# Designing a minibinder against the metallopeptidase ImmA

The target is the metallopeptidase ImmA from Eubacteriales, or possibly one domain of it: METKAIAVRLVAKHHTRNPFRIADAMGFIVVLAPLVDMRGFQQRTQRRNIIYINQDLDEQQQGLVCAHELGHHLLHRGLNRMFMDHSTRIVTQKFENEAHQLSLELVYSDEELNPFLTLPIVDAAAYMGVPVSLANRRMSTVQPTLWAEFE

The starting binder has 65 residues and three helices: DPIDLLEADELMDQLQEEDPDAYFRAMVAFNRSSTRSFENGENDPEGIRLFDEAMEILREFRRRQ

This is the structural model for those sequences.
């Protein structure tokens, strides 16, 4: 899918899956802040984008927030391709779900997720730190490893 | 008075320049809504209320244009 291709290109270009390192390489400023009832947000400026991340989240969630905000930036060019006949809330949620998918494709490799292909989805969701619905979608894009193919 | 996602994005950029206080309120409401949806699902009533709050700020701004 398009999000998977974006994630693959980013990992190849920056030689890392670490969203903080990718954000830095892309020119983002990342700030940990005392946010209330928010995981994070992005402030776009004329020169640089600032990603604010809730300082009270654990390291895994902070990384996912960083990757999610990068997803908003990366997918912004596709906004004019959103479905025209849906309400704005529904379209916004679809965009959010694309950003979540991209973040999971960036942070977690197919190789590291392969063991979860034969396990209950709750195990994959717990591993990735996301709700089951997001984990289901991410796992649907995992390609089995080469050694499994060769037996 | 519908605002689609593309127009909302453009209005937020304009709002940031013209009324930073309102921009901050809309941005916070949108992002709290997003957090609620992540934690509680897309149909979380508070998430929906927060989204609608942010959209009303944008509609009021558009009316002033």
């Amino acid at each position: 899918m398009e999000t998977k291709a974006i994630a693959v290109r980013l990992v190849a270009k920056h030689h890392t899956r670490n969203p903080f390192r990718i954000a830095d390489a892309m020119g983002f400023i990342v700030v940990l802040a005392p946010l209330v009832d928010m995981r994070g947000f992005q402030q776009r400026t004329q020169r640089r984008n600032i990603i604010y991340i809730n300082q009270d989240l654990d390291e895994q969630q902070q990384g996912l927030v960083c990757a999610h905000e990068l997803g908003h930036h990366l997918l912004h060019r596709g906004l004019n391709r959103m479905f025209m006949d849906h309400s704005t809330r529904i379209v916004t949620q679809k965009f959010e779900n694309e950003a979540h998918q991209l973040s999971l494709e960036l942070v977690y490799s197919d190789e590291e997720l392969n063991p979860f292909l034969t396990l209950p989805i709750v195990d994959a969701a717990a591993y990735m730190g996301v709700p089951v619905s997001l984990a289901n979608r991410r796992m649907s894009t995992v390609q089995p490893t080469l050694w499994a193919e060769f037996e | 008075d519908p605002i689609d996602l593309l127009e909302a994005d453009e209005l937020m950029d304009q709002l940031q320049e013209e009324d930073p206080d309102a921009y901050f309120r809309a941005m916070v409401a949108f992002n709290r809504s997003s957090t609620r949806s992540f934690e509680n699902g897309e149909n979380d009533p508070e998430g929906i209320r927060l989204f609608d709050e942010a959209m009303e700020i944008l509609r009021e701004f558009r009316r002033r244009q």

Every structure and binding outcome here is computed rather than measured. Helix 1 lies against the target's R44, H76, L79 and V91. Helix 2 runs along the target's D37 to F41 and reaches H100, while helix 3 rests on its T88, R89 and T92. Each step makes replacements in the running best, initially this design.

1. D4E and F38H. Binder D4 grazes target T88, and F38 nestles among target R39, H100, V130, P131 and L134. With these replacements, the binder may well bind far less avidly, by prediction, so both are dropped. No reliable pose emerges. Histidine may be too polar for that partly hydrophobic pocket, though D4E could contribute.

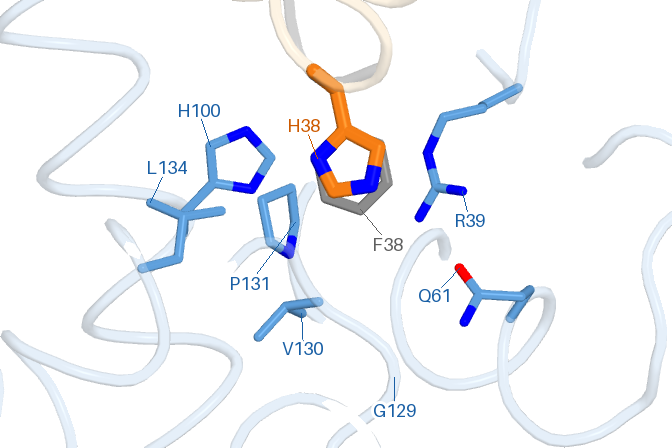
F38H overlaid on the earlier pose near target R39, H100, V130, P131 and L134, with the old side chain gray, the new orange and target residues blue. Each close-up shows one of several predicted models, with close polar atoms joined by dashes; the description keeps to bonds found in a majority of the models.

2. D4S and N31G. Binder D4 grazes target T88, and N31 contacts target M38 and F41. My guess, from the modelling, is that the pair strengthens binding, making a new running best. S4 still grazes T88, and G31 only brushes M38. Binder R32 gains a salt bridge to target D37, and Q16 a hydrogen bond to target Q43. Removing a side chain may let helix 2 settle better.

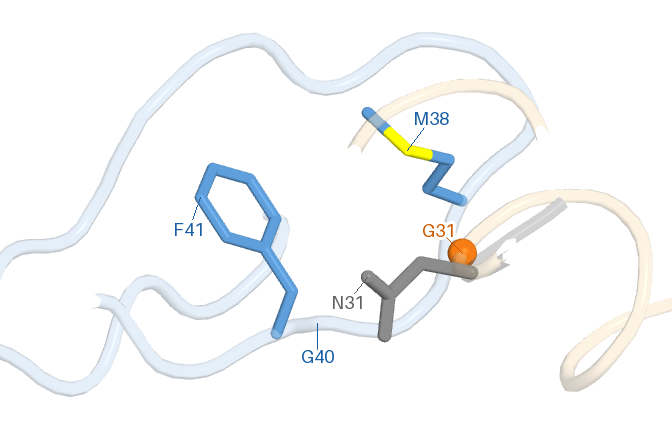
N31G beside target M38, G40 and F41.

3. M27R and E42N. Binder M27 lies against target F41, and E42 against target Q93. The pair makes for a better predicted binder and is carried forward. R27 keeps the F41 contact, and N42 adds a backbone hydrogen bond with Q93. Arginine can pair favorably with an aromatic ring, but either replacement could be responsible.

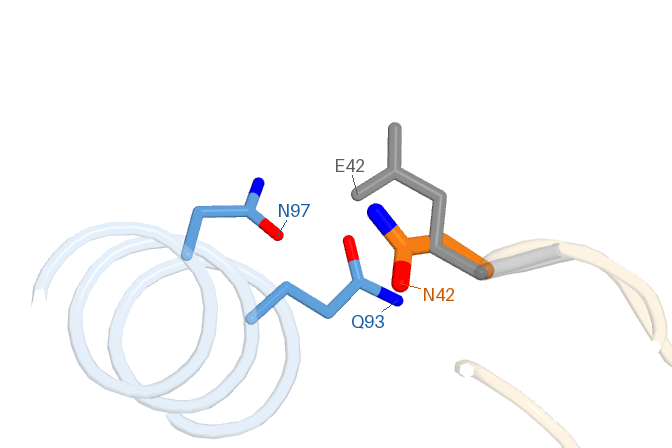
E42N beside target Q93 and N97.

4. R32K and M55R. Binder R32 contacts target D37 and M38, forming a salt bridge with D37, while M55 skims target T88. For this pair, predicted binding is far lower, and the running best stands. K32 retains only M38, R55 reaches target M84 and D85, and binder I3 loses its hydrogen bond to T88. Lysine keeps the charge but perhaps lacks the geometry for the bridge.

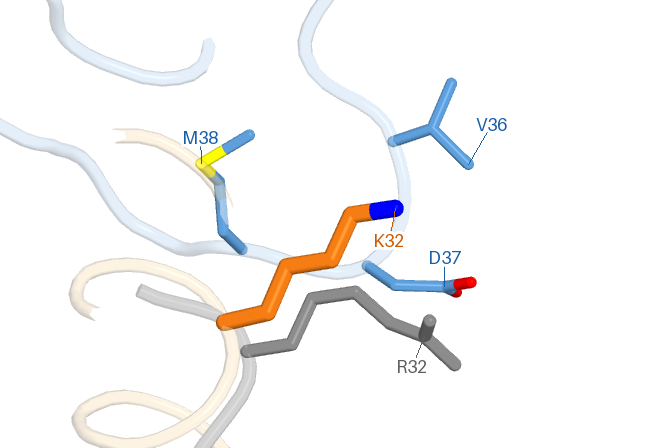
R32K beside target V36, D37 and M38.

5. N42E and I48N. Binder N42 hydrogen-bonds with target Q93, and I48 leans on target R89. With these, the modelled binder may well bind less avidly, so neither stays. E42 trades Q93 for target N97, while N48 still touches R89. The lost Q93 contact or the less hydrophobic side chain at 48 could explain it.

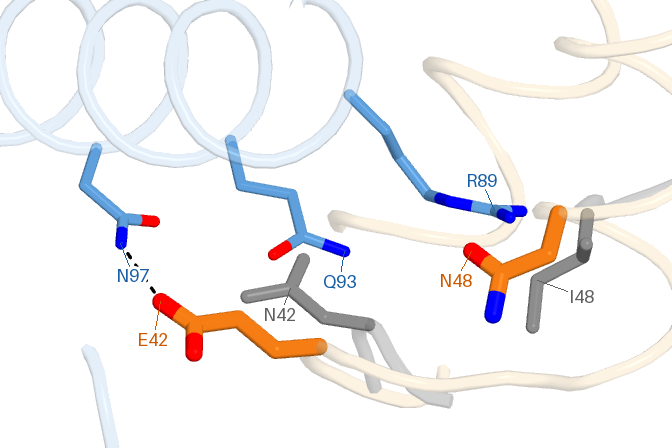
N42E and I48N near target R89, Q93 and N97.

6. Q16N and F38W. Binder Q16 hydrogen-bonds to target Q43 and the R44 backbone, and F38 fills its pocket. My guess, following the prediction, is that the pair greatly weakens binding, and it is discarded. The shorter N16 loses Q43. W38 touches the same residues as before, but binder S34 loses its hydrogen bond to target E96, perhaps displaced by the larger ring.

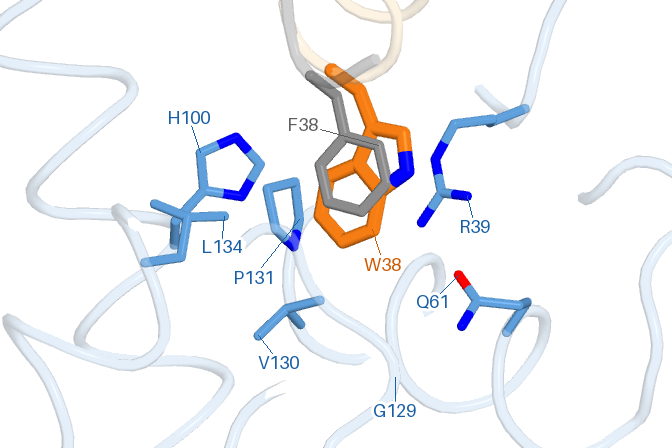
F38W among target R39, H100, V130, P131 and L134.

7. T35S and F38E. Binder T35 contacts target M38 and R39, next to F38 in its pocket. Against the target, these make for a much worse predicted binder and are dropped. The pose changes: S35 moves to target D37, and E38 finds no stable partner. Burying a charge among hydrophobic side chains is probably too costly.

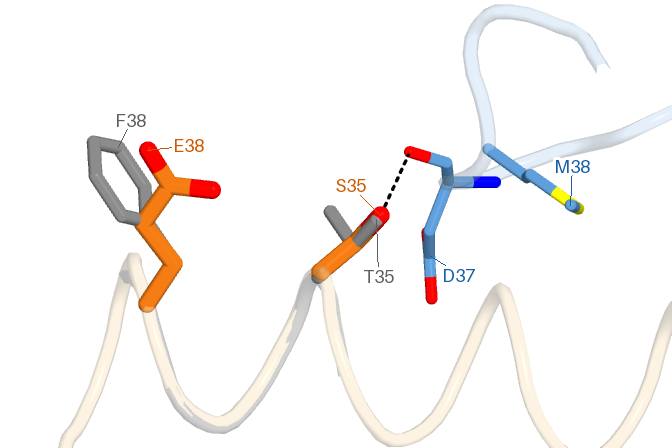
F38E and T35S, with the old binder overlaid on the new pose and target D37 and M38 drawn.

8. Y23F and R27M. Binder Y23 rests against target Q43, and R27 against target F41. For these, computed binding is much lower, so neither is kept. F23 scarcely reaches Q43, while M27 still meets F41. Both replacements remove polar groups, but the modest contact changes hardly explain so large a drop.

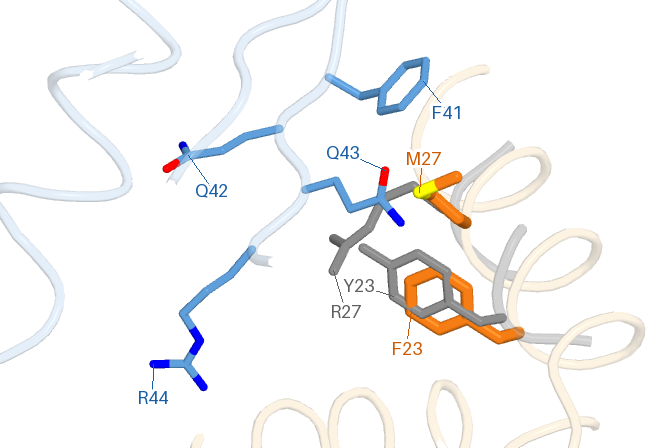
R27M and Y23F beside target F41, Q42, Q43 and R44.

9. L5G and D13Q. Binder L5 sits against target L79, V91 and F95, and D13 forms a salt bridge with target R44. With this pair, the binder may well bind less avidly, the model suggests, and the running best holds. G5 makes only a backbone hydrogen bond with target T88, Q13 has no lasting contact, and binder D9 also loses its R44 bridge. Both hydrophobic and charge pairings are lost, which likely accounts for the decline.

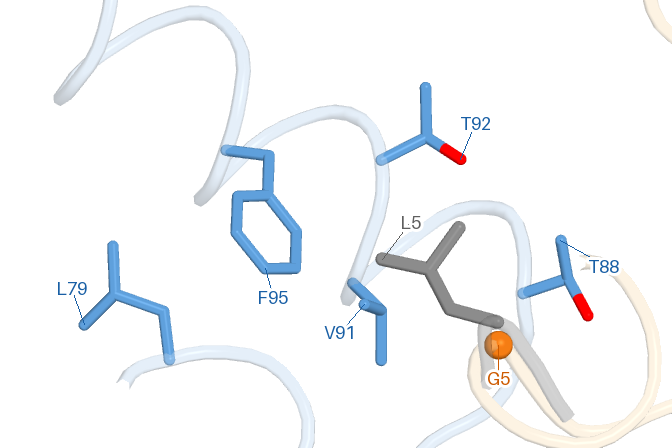
L5G near target L79, T88, V91, T92 and F95.

10. R32E and F38I. Binder R32 pairs with target D37, and F38 occupies its pocket. My guess from the computation is that these weaken binding severely, and both are dropped. The binder has no dependable pose. Glutamate would repel D37, and branched isoleucine may fit poorly where a flat ring sat.

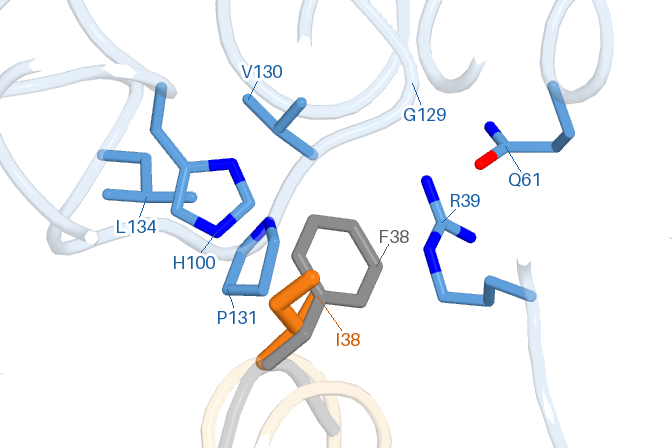
F38I overlaid on the earlier pose near target R39, H100, V130, P131 and L134.

11. I3L and E39Y. Binder I3 hydrogen-bonds through its backbone to target T88, and E39 has no consistent target contact. The pair makes for a better predicted binder, which becomes the running best. L3 preserves the backbone bond, Y39 lies against target R39 and hydrogen-bonds to it, and binder M55 settles onto T88. Tyrosine's ring and hydroxyl both suit arginine, making Y39 the likelier contributor, though it is not tested alone.

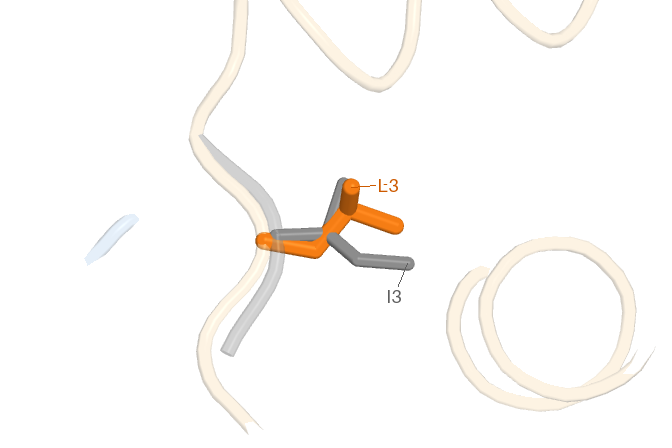
I3L, with no target residue near enough to be drawn.

12. F38H and N42T. Binder F38 sits in its pocket, and N42 bonds with target Q93. For this pair, expected binding is far lower, and neither stays. As in step 1, no trustworthy pose appears, which casts suspicion on the shared histidine.

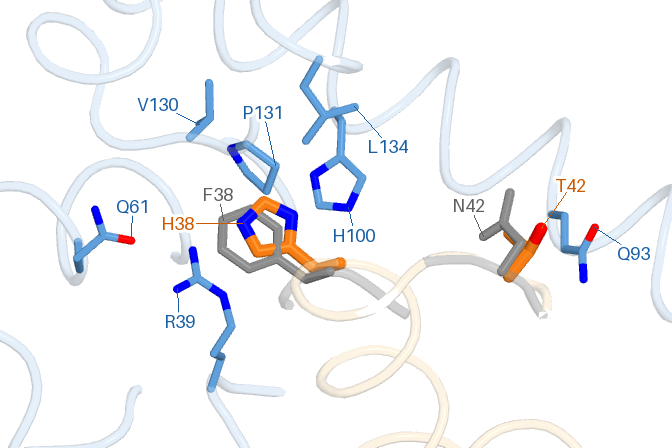
F38H and N42T overlaid on the earlier pose near target R39, Q93, H100 and L134.

13. L5N and D13Y. Binder L5 covers target L79, V91 and F95, and D13 pairs with target R44. With these, the predicted binder may well bind far less avidly, so they are discarded. The pose shifts, leaving N5 brushing target F83 and S87, and Y13 just reaching R44. As in step 9, losing the leucine and the acid together probably loosens helix 1.

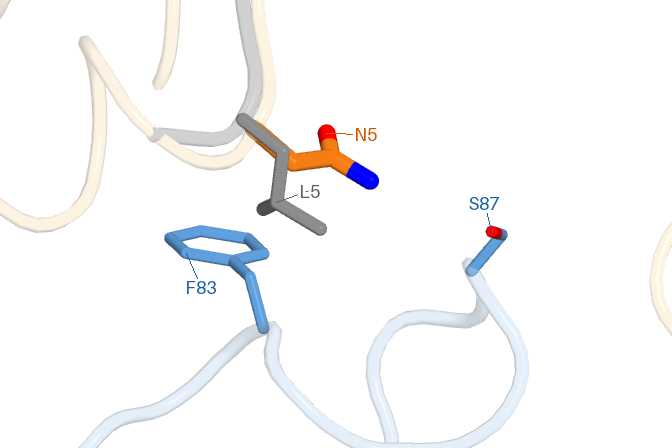
L5N near target F83 and S87, with the old binder overlaid on the new pose.

14. S4V and L6F. Binder S4 grazes target T88, and L6 contacts target N80. My guess, given the model, is that the pair weakens binding, and the running best remains. V4 brushes target F83, and F6 forms a backbone hydrogen bond with target M82. The binder's N-terminus seems drawn out of place, since L3 loses target T88 and L5 loses target L79 and V91.

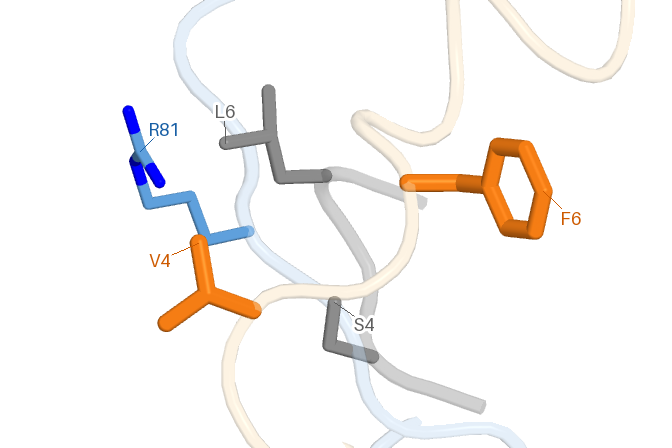
L6F and S4V near target R81, with the old binder overlaid on the new pose.

15. N42H and F51I. Binder N42 bonds with target Q93, and F51 spans target T88, R89 and T92. These make for a far worse predicted binder and are dropped. H42 keeps Q93 and adds target N97, whereas I51 reaches only T92. The lost aromatic surface is the more plausible cause.

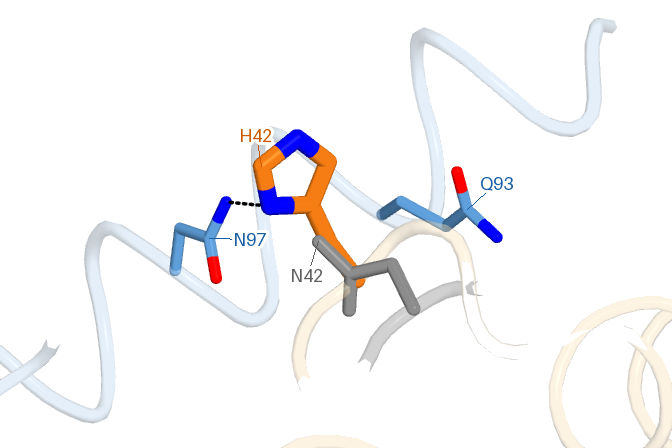
N42H beside target Q93 and N97.

16. L6D and V28I. Binder L6 touches target N80, and V28 touches target M38. For this pair, predicted binding is roughly steady, so the running best is retained. D6 skims target R77 and N80, I28 keeps M38, and binder L5 and D9 lose some contacts. Both positions may tolerate change, unless opposing effects cancel.

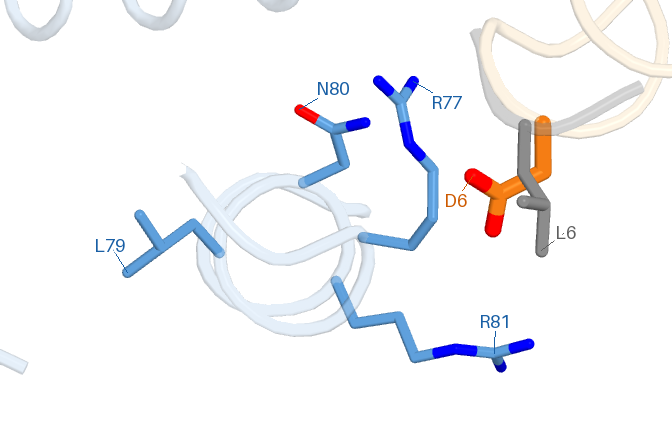
L6D near target R77, L79, N80 and R81.

The overall best comes from step 11 and carries I3L, D4S, M27R, N31G, E39Y and E42N. It is predicted to bind far better than the start, through a confidently modelled interface: DPLSLLEADELMDQLQEEDPDAYFRARVAFGRSSTRSFYNGNNDPEGIRLFDEAMEILREFRRRQ

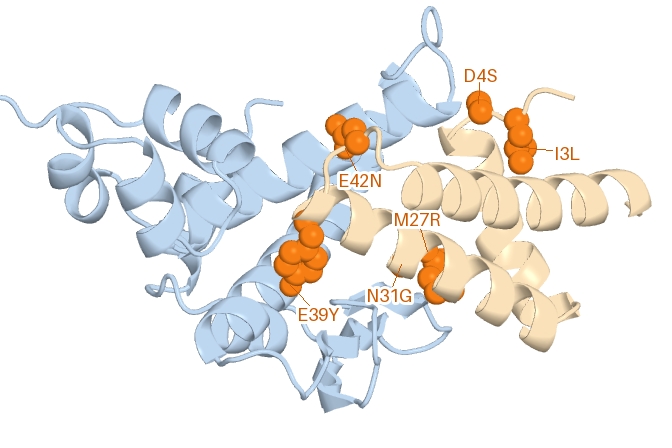
The final complex, with the target pale blue, the binder pale orange and side chains that differ from the start as orange spheres.

Because replacements come in pairs, each positional preference is an inference. The predictions most consistently favor phenylalanine at binder position 38, among target R39, H100, V130, P131 and L134. On helix 1, they favor leucine at 5 against target L79, V91 and F95, acids at 9 and 13 facing target R44, and glutamine at 16 reaching target Q43. Helix 2 appears best served by Y23 at target Q43, R27 at target F41, glycine at 31, R32 at target D37 and Y39 at target R39. Beyond it, the predictions favor N42 at target Q93 and F51 across target T88, R89 and T92. They argue against polar, branched or larger side chains at 38, replacing R32, removing L5 and D13 together, and shrinking the side chain at 51.